# Side-chain substitutions in a minibinder for an EthD domain-containing protein

The target is an EthD domain-containing protein from Pseudomonadota.

Target sequence: MYKILIFLKRKPGTSVAEFRNYYETTHAKLALQYSQGVDRYLRRYIDVLPNAETGAVTEPEFDVITELWFKDETIYHNTVQYLSSHTMPQAIIDDEERFLDRGKSKIATVEEVEY

Starting binder sequence: MSKLEKRAEEFLEEKEIEDEEFKKLLLAFAKLLKKYYPDIDIDSDEMEEVFSLIMVFQAHYEKYKKENGEDASIEEAFKKFAEKYEKLINRLKN

Structure prediction before any mutation:
């Protein structure tokens, strides 16, 4: 199983509830139209716990961690290459502008270790 | 029309993609892939791999147009793409 992590922050002036609703009802469906070979598509909404040493609760750096899971190594590599280009179809860009702070988006691959 | 081109049209219908420019790009890529790599024989189960490669080509062609003009040849862009990304194209065989 091959995994891509996408870290997203909501557009300034929107609530977490508005962000989640738009992502789940609109953007996720559009993103899937331009996706291929995705075995799992997970959106993990973050609820930050108080800092263990200070007790402080701060604004999270990201509101959601999105995961794309692939069984096919070729589709995974092509997807990583595509996302690394920082160029995507205009329809996707336009939709992201409606609910994301796109300047804060981060995309990563991971090495997963389990004992 | 090649088998690859016919499958590309079927795949676009299954995806319900209505973006005419994107559809033209996918079909042009399928035609060029068959022209320069005629030995690639892809069945319908592998079309998702071809589609994932088209997303890489879409990004390459947009960059190519920024460097060479909005009327830049898609075939010339494909040839440079094929040179740069030969390893990705070769993965379509397996």
């Amino acid at each position: 199983m091959y995994k891509i992590l996408i870290f997203l922050k909501r557009k300034p002036g929107t609530s977490v509830a508005e962000f989640r609703n738009y992502y789940e009802t609109t953007h996720a469906k559009l993103a899937l139209q331009y996706s291929q070979g995705v075995d799992r598509y997970l959106r993990r909404y973050i609820d930050v716990l108080p800092n263990a040493e200070t007790g402080a609760v701060t604004e999270p750096e990201f509101d959601v961690i999105t995961e794309l899971w692939f069984k096919d190594e070729t589709i995974y590599h092509n997807t990583v290459q595509y996302l690394s280009s920082h160029t995507m179809p205009q329809a996707i860009i336009d939709d992201e502008e409606r609910f994301l702070d796109r300047g804060k988006s981060k995309i990563a691959t991971v090495e997963e270790v389990e004992y | 029309m090649s088998k690859l081109e016919k499958r590309a049209e079927e795949f676009l219908e299954e995806k319900e993609i209505e973006d005419e420019e994107f559809k033209k790009l996918l079909l042009a890529f399928a035609k060029l892939l068959k022209k320069y790599y005629p030995d690639i024989d892809i069945d319908s189960d592998e079309m998702e791999e071809v589609f994932s490669l088209i997303m890489v080509f879409q990004a390459h062609y947009e960059k190519y147009k920024k460097e060479n003009g909005e009327d830049a040849s898609i075939e010339e862009a494909f040839k440079k793409f094929a040179e740069k990304y030969e390893k990705l194209i070769n993965r379509l065989k397996n």

All structures and effects on binding described here are computed predictions, not measurements.

## Along binder helices 3 and 4

The first design makes the substitution S52F in the starting binder, our initial reference. In silico, it should sharply lower affinity for the target. In the reference, S52 sits on helix 3 against the target's I75 and N78 and forms a hydrogen bond to N78. With phenylalanine, no reliable bound arrangement emerges. The ring cannot make that hydrogen bond and is probably too bulky for the space, so serine stays.

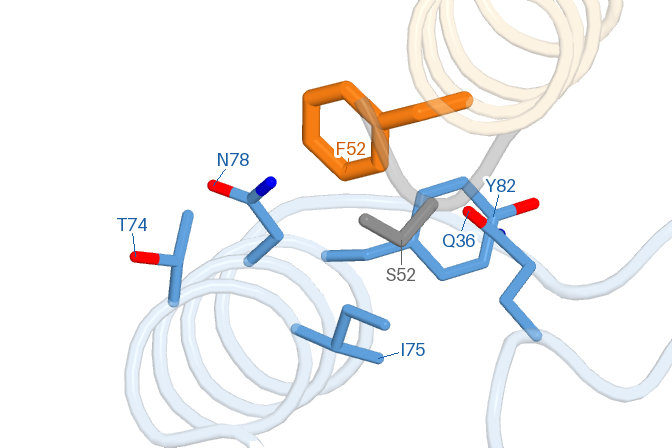
S52F beside target Q36, T74, I75, N78 and Y82, with the old side chain in gray, the new one in orange and target residues in blue. Each close-up shows one of several predicted models, with close polar atoms joined by dashes; the text counts only contacts that most of the models share.

The next design pairs E49N with A59E, both on helix 3. Its predicted interaction loses a great deal of strength against the reference. E49 originally lies against target D72, T74 and I75, while A59 touches target T87. The variant cannot be placed on the target with confidence. A long, charged glutamate may fit poorly where alanine sat, but the two substitutions arrive together and neither can take the blame alone.

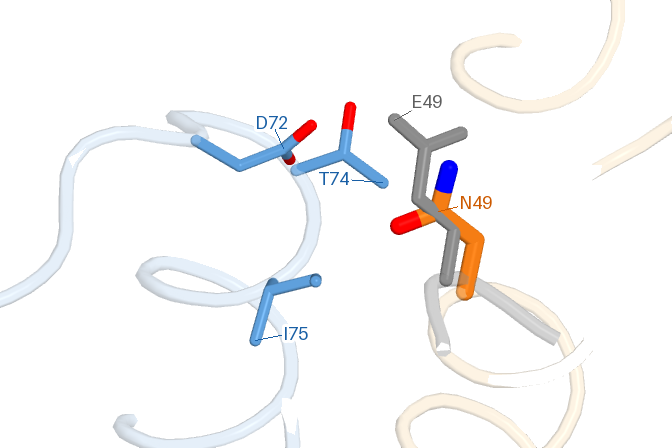
E49N with target D72, T74 and I75.

On helix 4, the Y85L mutant is expected to bind far less avidly than the reference. The binder's tyrosine rests against target Q81, and with leucine in its place the position of the whole binder becomes uncertain. A broad aromatic side chain may offer the glutamine a surface that the shorter, branched leucine cannot supply.

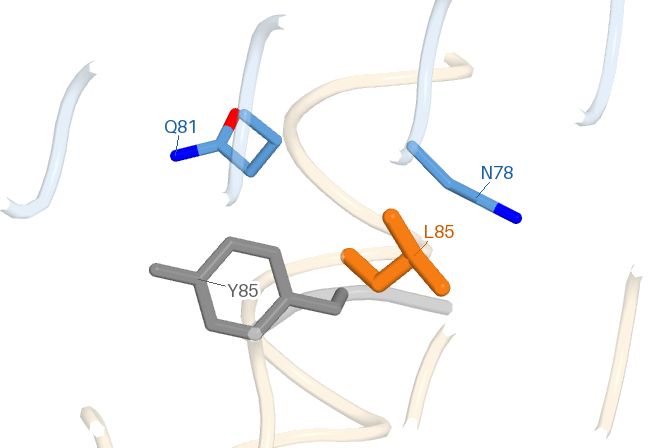
Y85L overlaid on the reference pose, with target N78 and Q81.

Relative to the reference, V56Q makes the modelled interaction much weaker. V56, on helix 3, nestles among target N78, Q81 and Y82, whereas the glutamine variant has no dependable docking geometry. The site seems to suit a compact, nonpolar side chain. Glutamine is longer, and burying its amide is costly unless it finds hydrogen-bond partners.

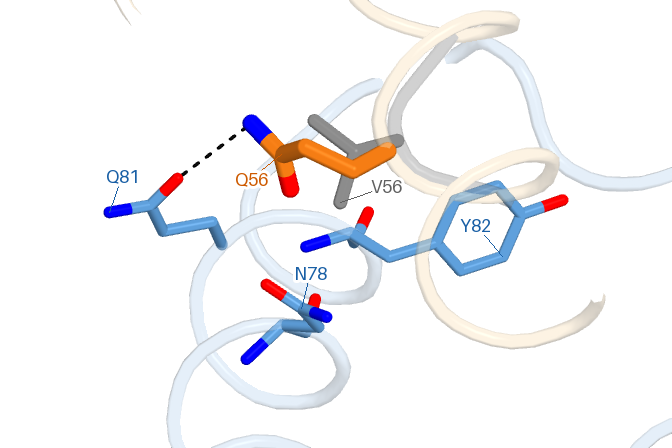
V56Q with target N78, Q81 and Y82.

The computed effect of combining M55V and R91T is a large reduction in binding. In the reference, M55 reaches from helix 3 to target Y34, Y82 and P89, and R91 on helix 4 lies against target T74 and H77. The variant's own contacts are too uncertain to read. Both replacements are shorter, so lost reach is a plausible cause, though their effects cannot be separated. The starting binder remains the reference.

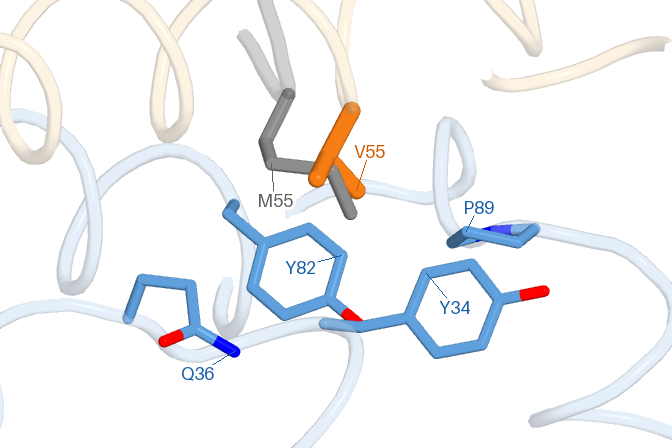
M55V with target Y34, Q36, Y82 and P89.

## The start of helix 3 and the loop before it

Were the binder to take on D43P, the predicted result would be a large improvement in binding. Neither aspartate nor proline makes a lasting target contact from this loop. Elsewhere, binder D19 gains a hydrogen bond to target Y34 and binder E48 meets target G37, while binder K15 loses its hydrogen bond to the backbone of target S35. Proline restricts the backbone, so it may act by shaping the loop that leads into helix 3. This design becomes the reference.

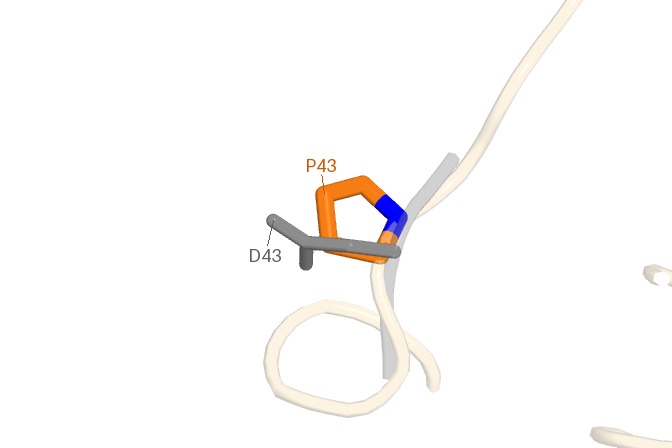
D43P in a binder loop, with no target residue near enough to show.

In silico, adding E48A and E49R on helix 3 should raise affinity. E48 leans on target Q36 and G37, whereas alanine only grazes them and I75. E49 holds a negative charge near the target's negative D72. Arginine turns that pairing into a salt bridge while still touching target D72, T74 and I75.

Binder L53 also picks up contact with target N78, and binder R91 gives up a hydrogen bond to target T74. Charge complementarity is an appealing explanation, although neither substitution is tested alone. Both carry forward into the new reference.

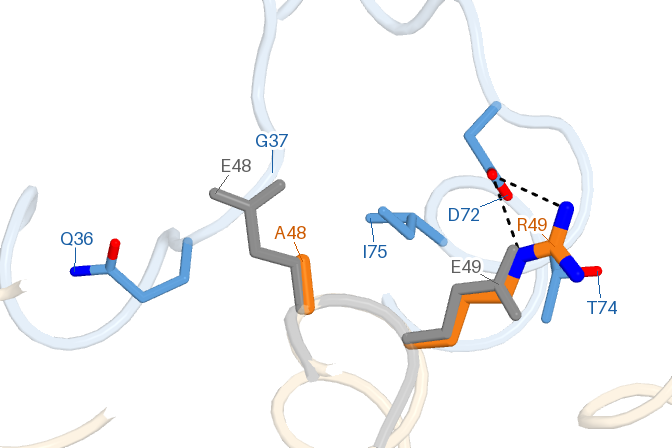
E48A and E49R with target Q36, G37, D72, T74 and I75.

## Around the edges of the interface

The modelled interaction of the Y64F variant keeps roughly the strength of the reference. Neither ring has a persistent target contact from this position on helix 3. The substitution removes only a hydroxyl group, which appears to matter little here, and the reference keeps its tyrosine.

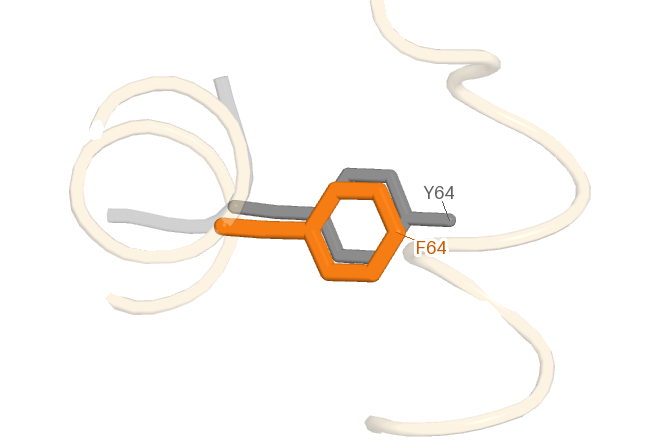
Y64F on helix 3, with no target residue close enough to draw.

The A82R mutant is predicted to bind about as well as the reference. Neither residue engages the target steadily from this spot on helix 4, which probably explains why so large a change in size and charge is tolerated. It is not carried forward.

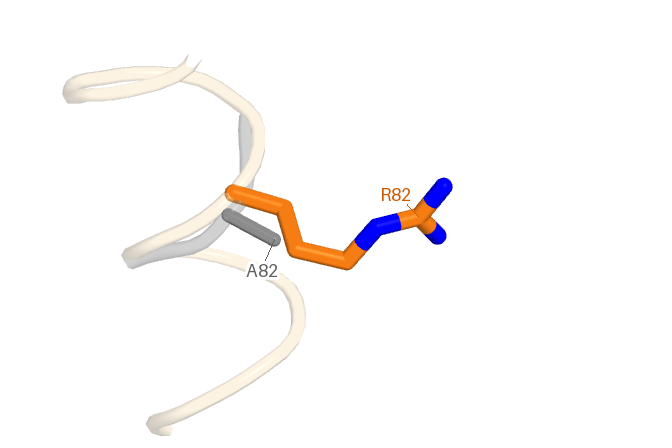
A82R on helix 4, with no target residue in close range.

Relative to the reference, K15H on helix 1 makes the computed interaction much weaker. Lysine lies against target Q36, and histidine keeps that contact and adds a hydrogen bond to it. However, the backbone hydrogen bond from binder E16 to target Q33 disappears. So do the contact of binder Q58 with target P89 and the hydrogen bond from binder K63 to the backbone of target S85. The local gain seems to cost the wider fit, and lysine stays.

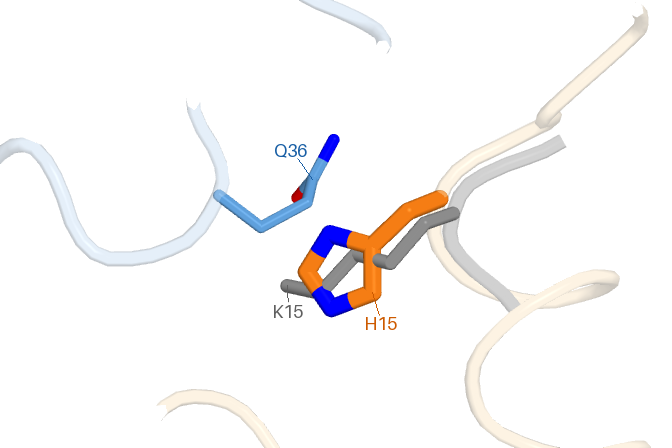
K15H beside target Q36.

## The middle of helix 3 and neighboring helix 4

The predicted effect of I54G on binding, judged against the reference, is an improvement. Neither residue holds a target contact from this helix 3 position, but binder R49 gains a backbone hydrogen bond to target N78, and binder R91 forms a salt bridge with target E73. Glycine usually destabilizes helices, so the result is unusual. Removing bulk may let the binder settle differently, though the contacts do not establish how. I54G joins the reference.

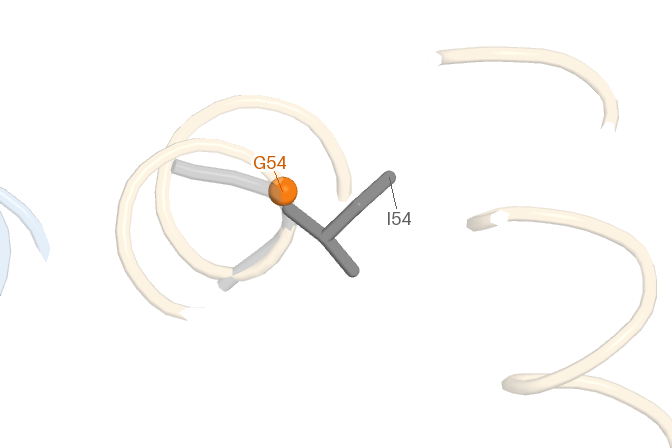
I54G on helix 3, with no target residue near enough to show.

Were the binder to adopt Q58D, the expected result would be essentially no change in binding. Glutamine touches target P89, while the shorter aspartate finds no regular partner. Binder A59 gains contact with target Y82, and binder S52 loses contact with target I75. These shifts may offset one another, and the reference retains Q58.

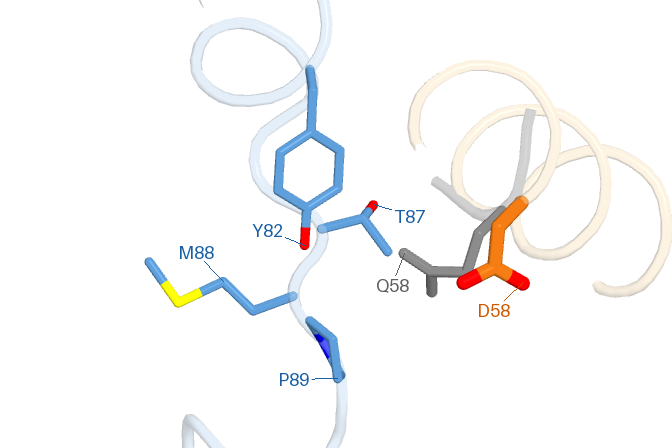
Q58D with target Y82, T87, M88 and P89.

In silico, L88F should leave affinity about where it is. Leucine on helix 4 sits against target H77 and Q81, and phenylalanine extends that footprint to N78. Meanwhile, binder Q58 parts from target P89, and binder R91 loses its salt bridge with target E73. The larger ring apparently fits without a net benefit, so L88 remains.

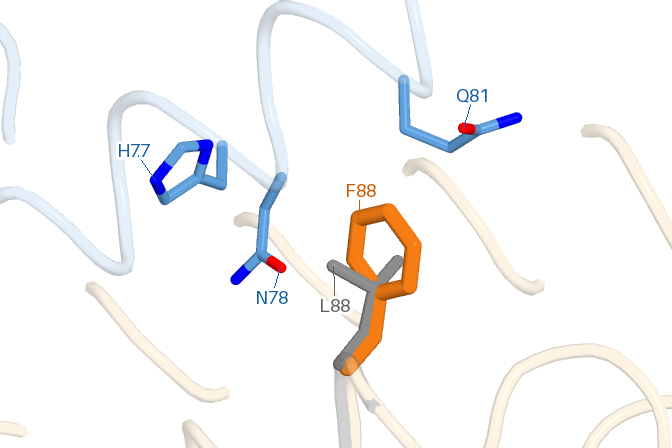
L88F with target H77, N78 and Q81.

## Around target Y34 and D72 to H77

Another design combines F22L on helix 2 with R49K on helix 3. Its predicted interaction about matches the reference in strength. F22 has no consistent target contact in the current reference, whereas leucine touches target Y34. Lysine preserves arginine's salt bridge with target D72, its packing against T74 and I75 and its backbone hydrogen bond to N78. Packing against D72 drops away, as does binder Q58's contact with target P89. Either positive residue seems workable, at least in this pairing, and the reference is unchanged.

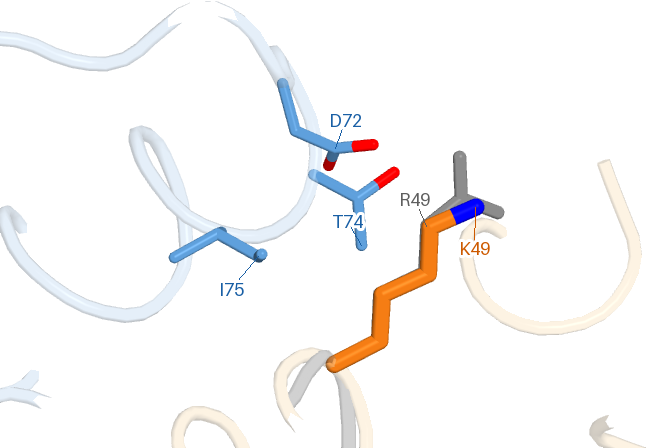
R49K with target D72, T74 and I75.

The D19W mutant is expected to bind far less avidly than the reference. From the loop between helices 1 and 2, D19 rests against target Y34 and forms a hydrogen bond with it. Tryptophan leaves the complex without a trustworthy geometry. Its large ring probably crowds the site and cannot stand in for aspartate as a hydrogen-bond acceptor, so D19 stays.

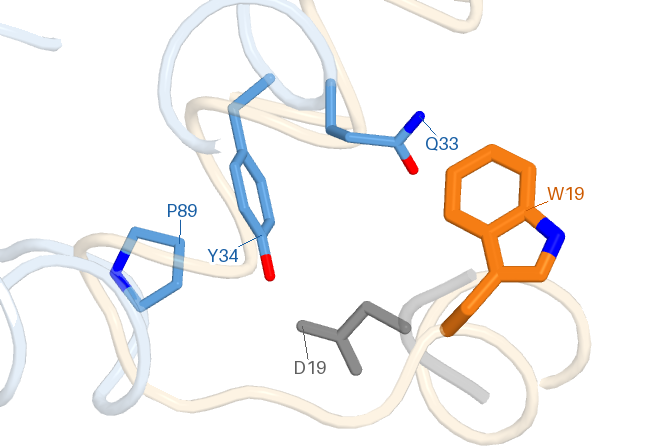
D19W overlaid on the reference pose, with target Q33, Y34 and P89.

Relative to the reference, R91L makes the modelled interaction neither clearly stronger nor weaker. Arginine forms a salt bridge with target E73 and both touches and hydrogen-bonds to target H77. Leucine gives up those polar links, but stays against H77 and makes a backbone hydrogen bond to target T74. A charge therefore looks optional here. The reference keeps R91.

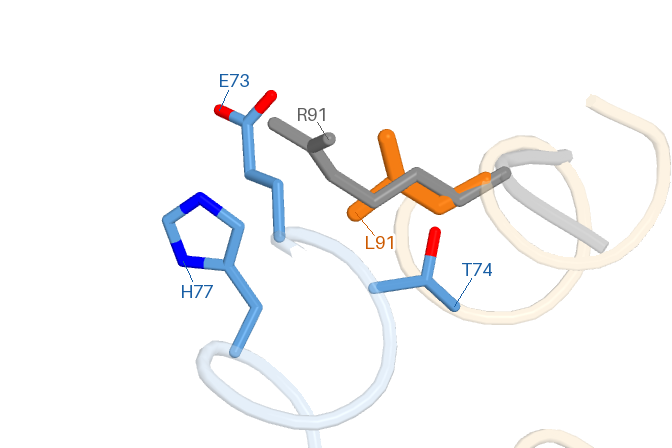
R91L with target E73, T74 and H77.

## The loop leading into helix 3

The computed effect of S44A on binding is about neutral. Neither serine nor alanine maintains contact with the target, and the hydroxyl appears dispensable in this loop. The substitution is not adopted.

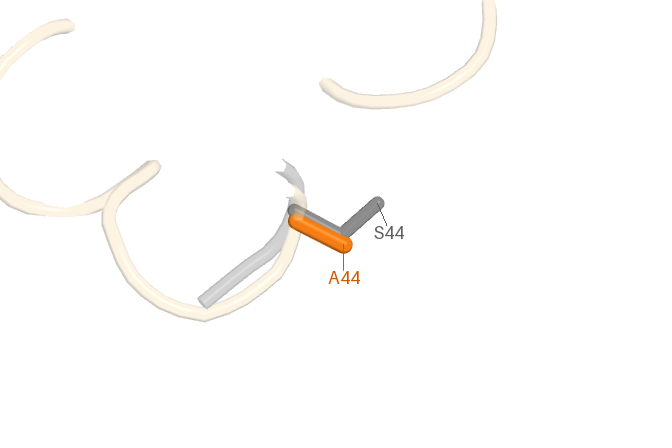
S44A in a binder loop, with no target residue close enough to draw.

## What this target wants from a binder

The best design overall carries D43P, E48A, E49R and I54G, and is predicted to bind far better than the starting binder.

Final binder sequence: MSKLEKRAEEFLEEKEIEDEEFKKLLLAFAKLLKKYYPDIDIPSDEMARVFSLGMVFQAHYEKYKKENGEDASIEEAFKKFAEKYEKLINRLKN

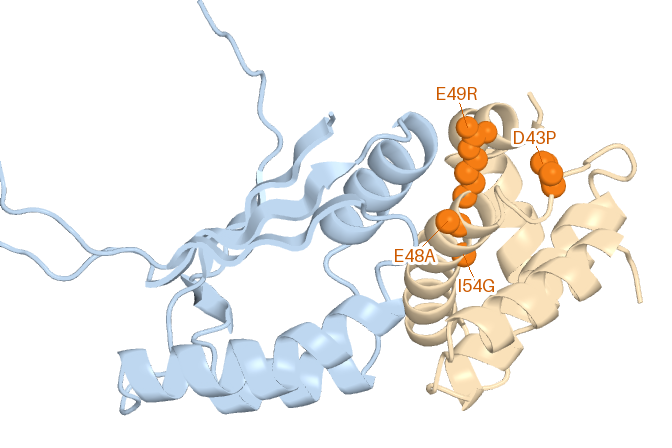
The final complex, with the target in pale blue, the binder in pale orange and the substitutions D43P, E48A, E49R and I54G marked as orange spheres.

The predictions favor an interface centered on binder helix 3. That means a small hydrogen-bonding residue at 52 facing target N78, a compact nonpolar one at 56 beside target Y82, and probably a positive charge at 49 opposite target D72. Methionine at 55 spans target Y34, Y82 and P89 and looks worth keeping, though it is never varied alone.

Around that center, the predictions favor the binder's Y85 against target Q81, its D19 against target Y34 and its K15 against target Q36. Proline at 43 and glycine at 54 help without steady target contacts of their own, while binder positions 44, 58, 64, 82, 88 and 91 tolerate the single substitutions tried.

The modelled results argue against bulky rings at binder positions 19 and 52, glutamine at 56, leucine at 85 and histidine at 15, as well as E49N with A59E and M55V with R91T. They also suggest judging any new contact by what happens across the rest of the interface.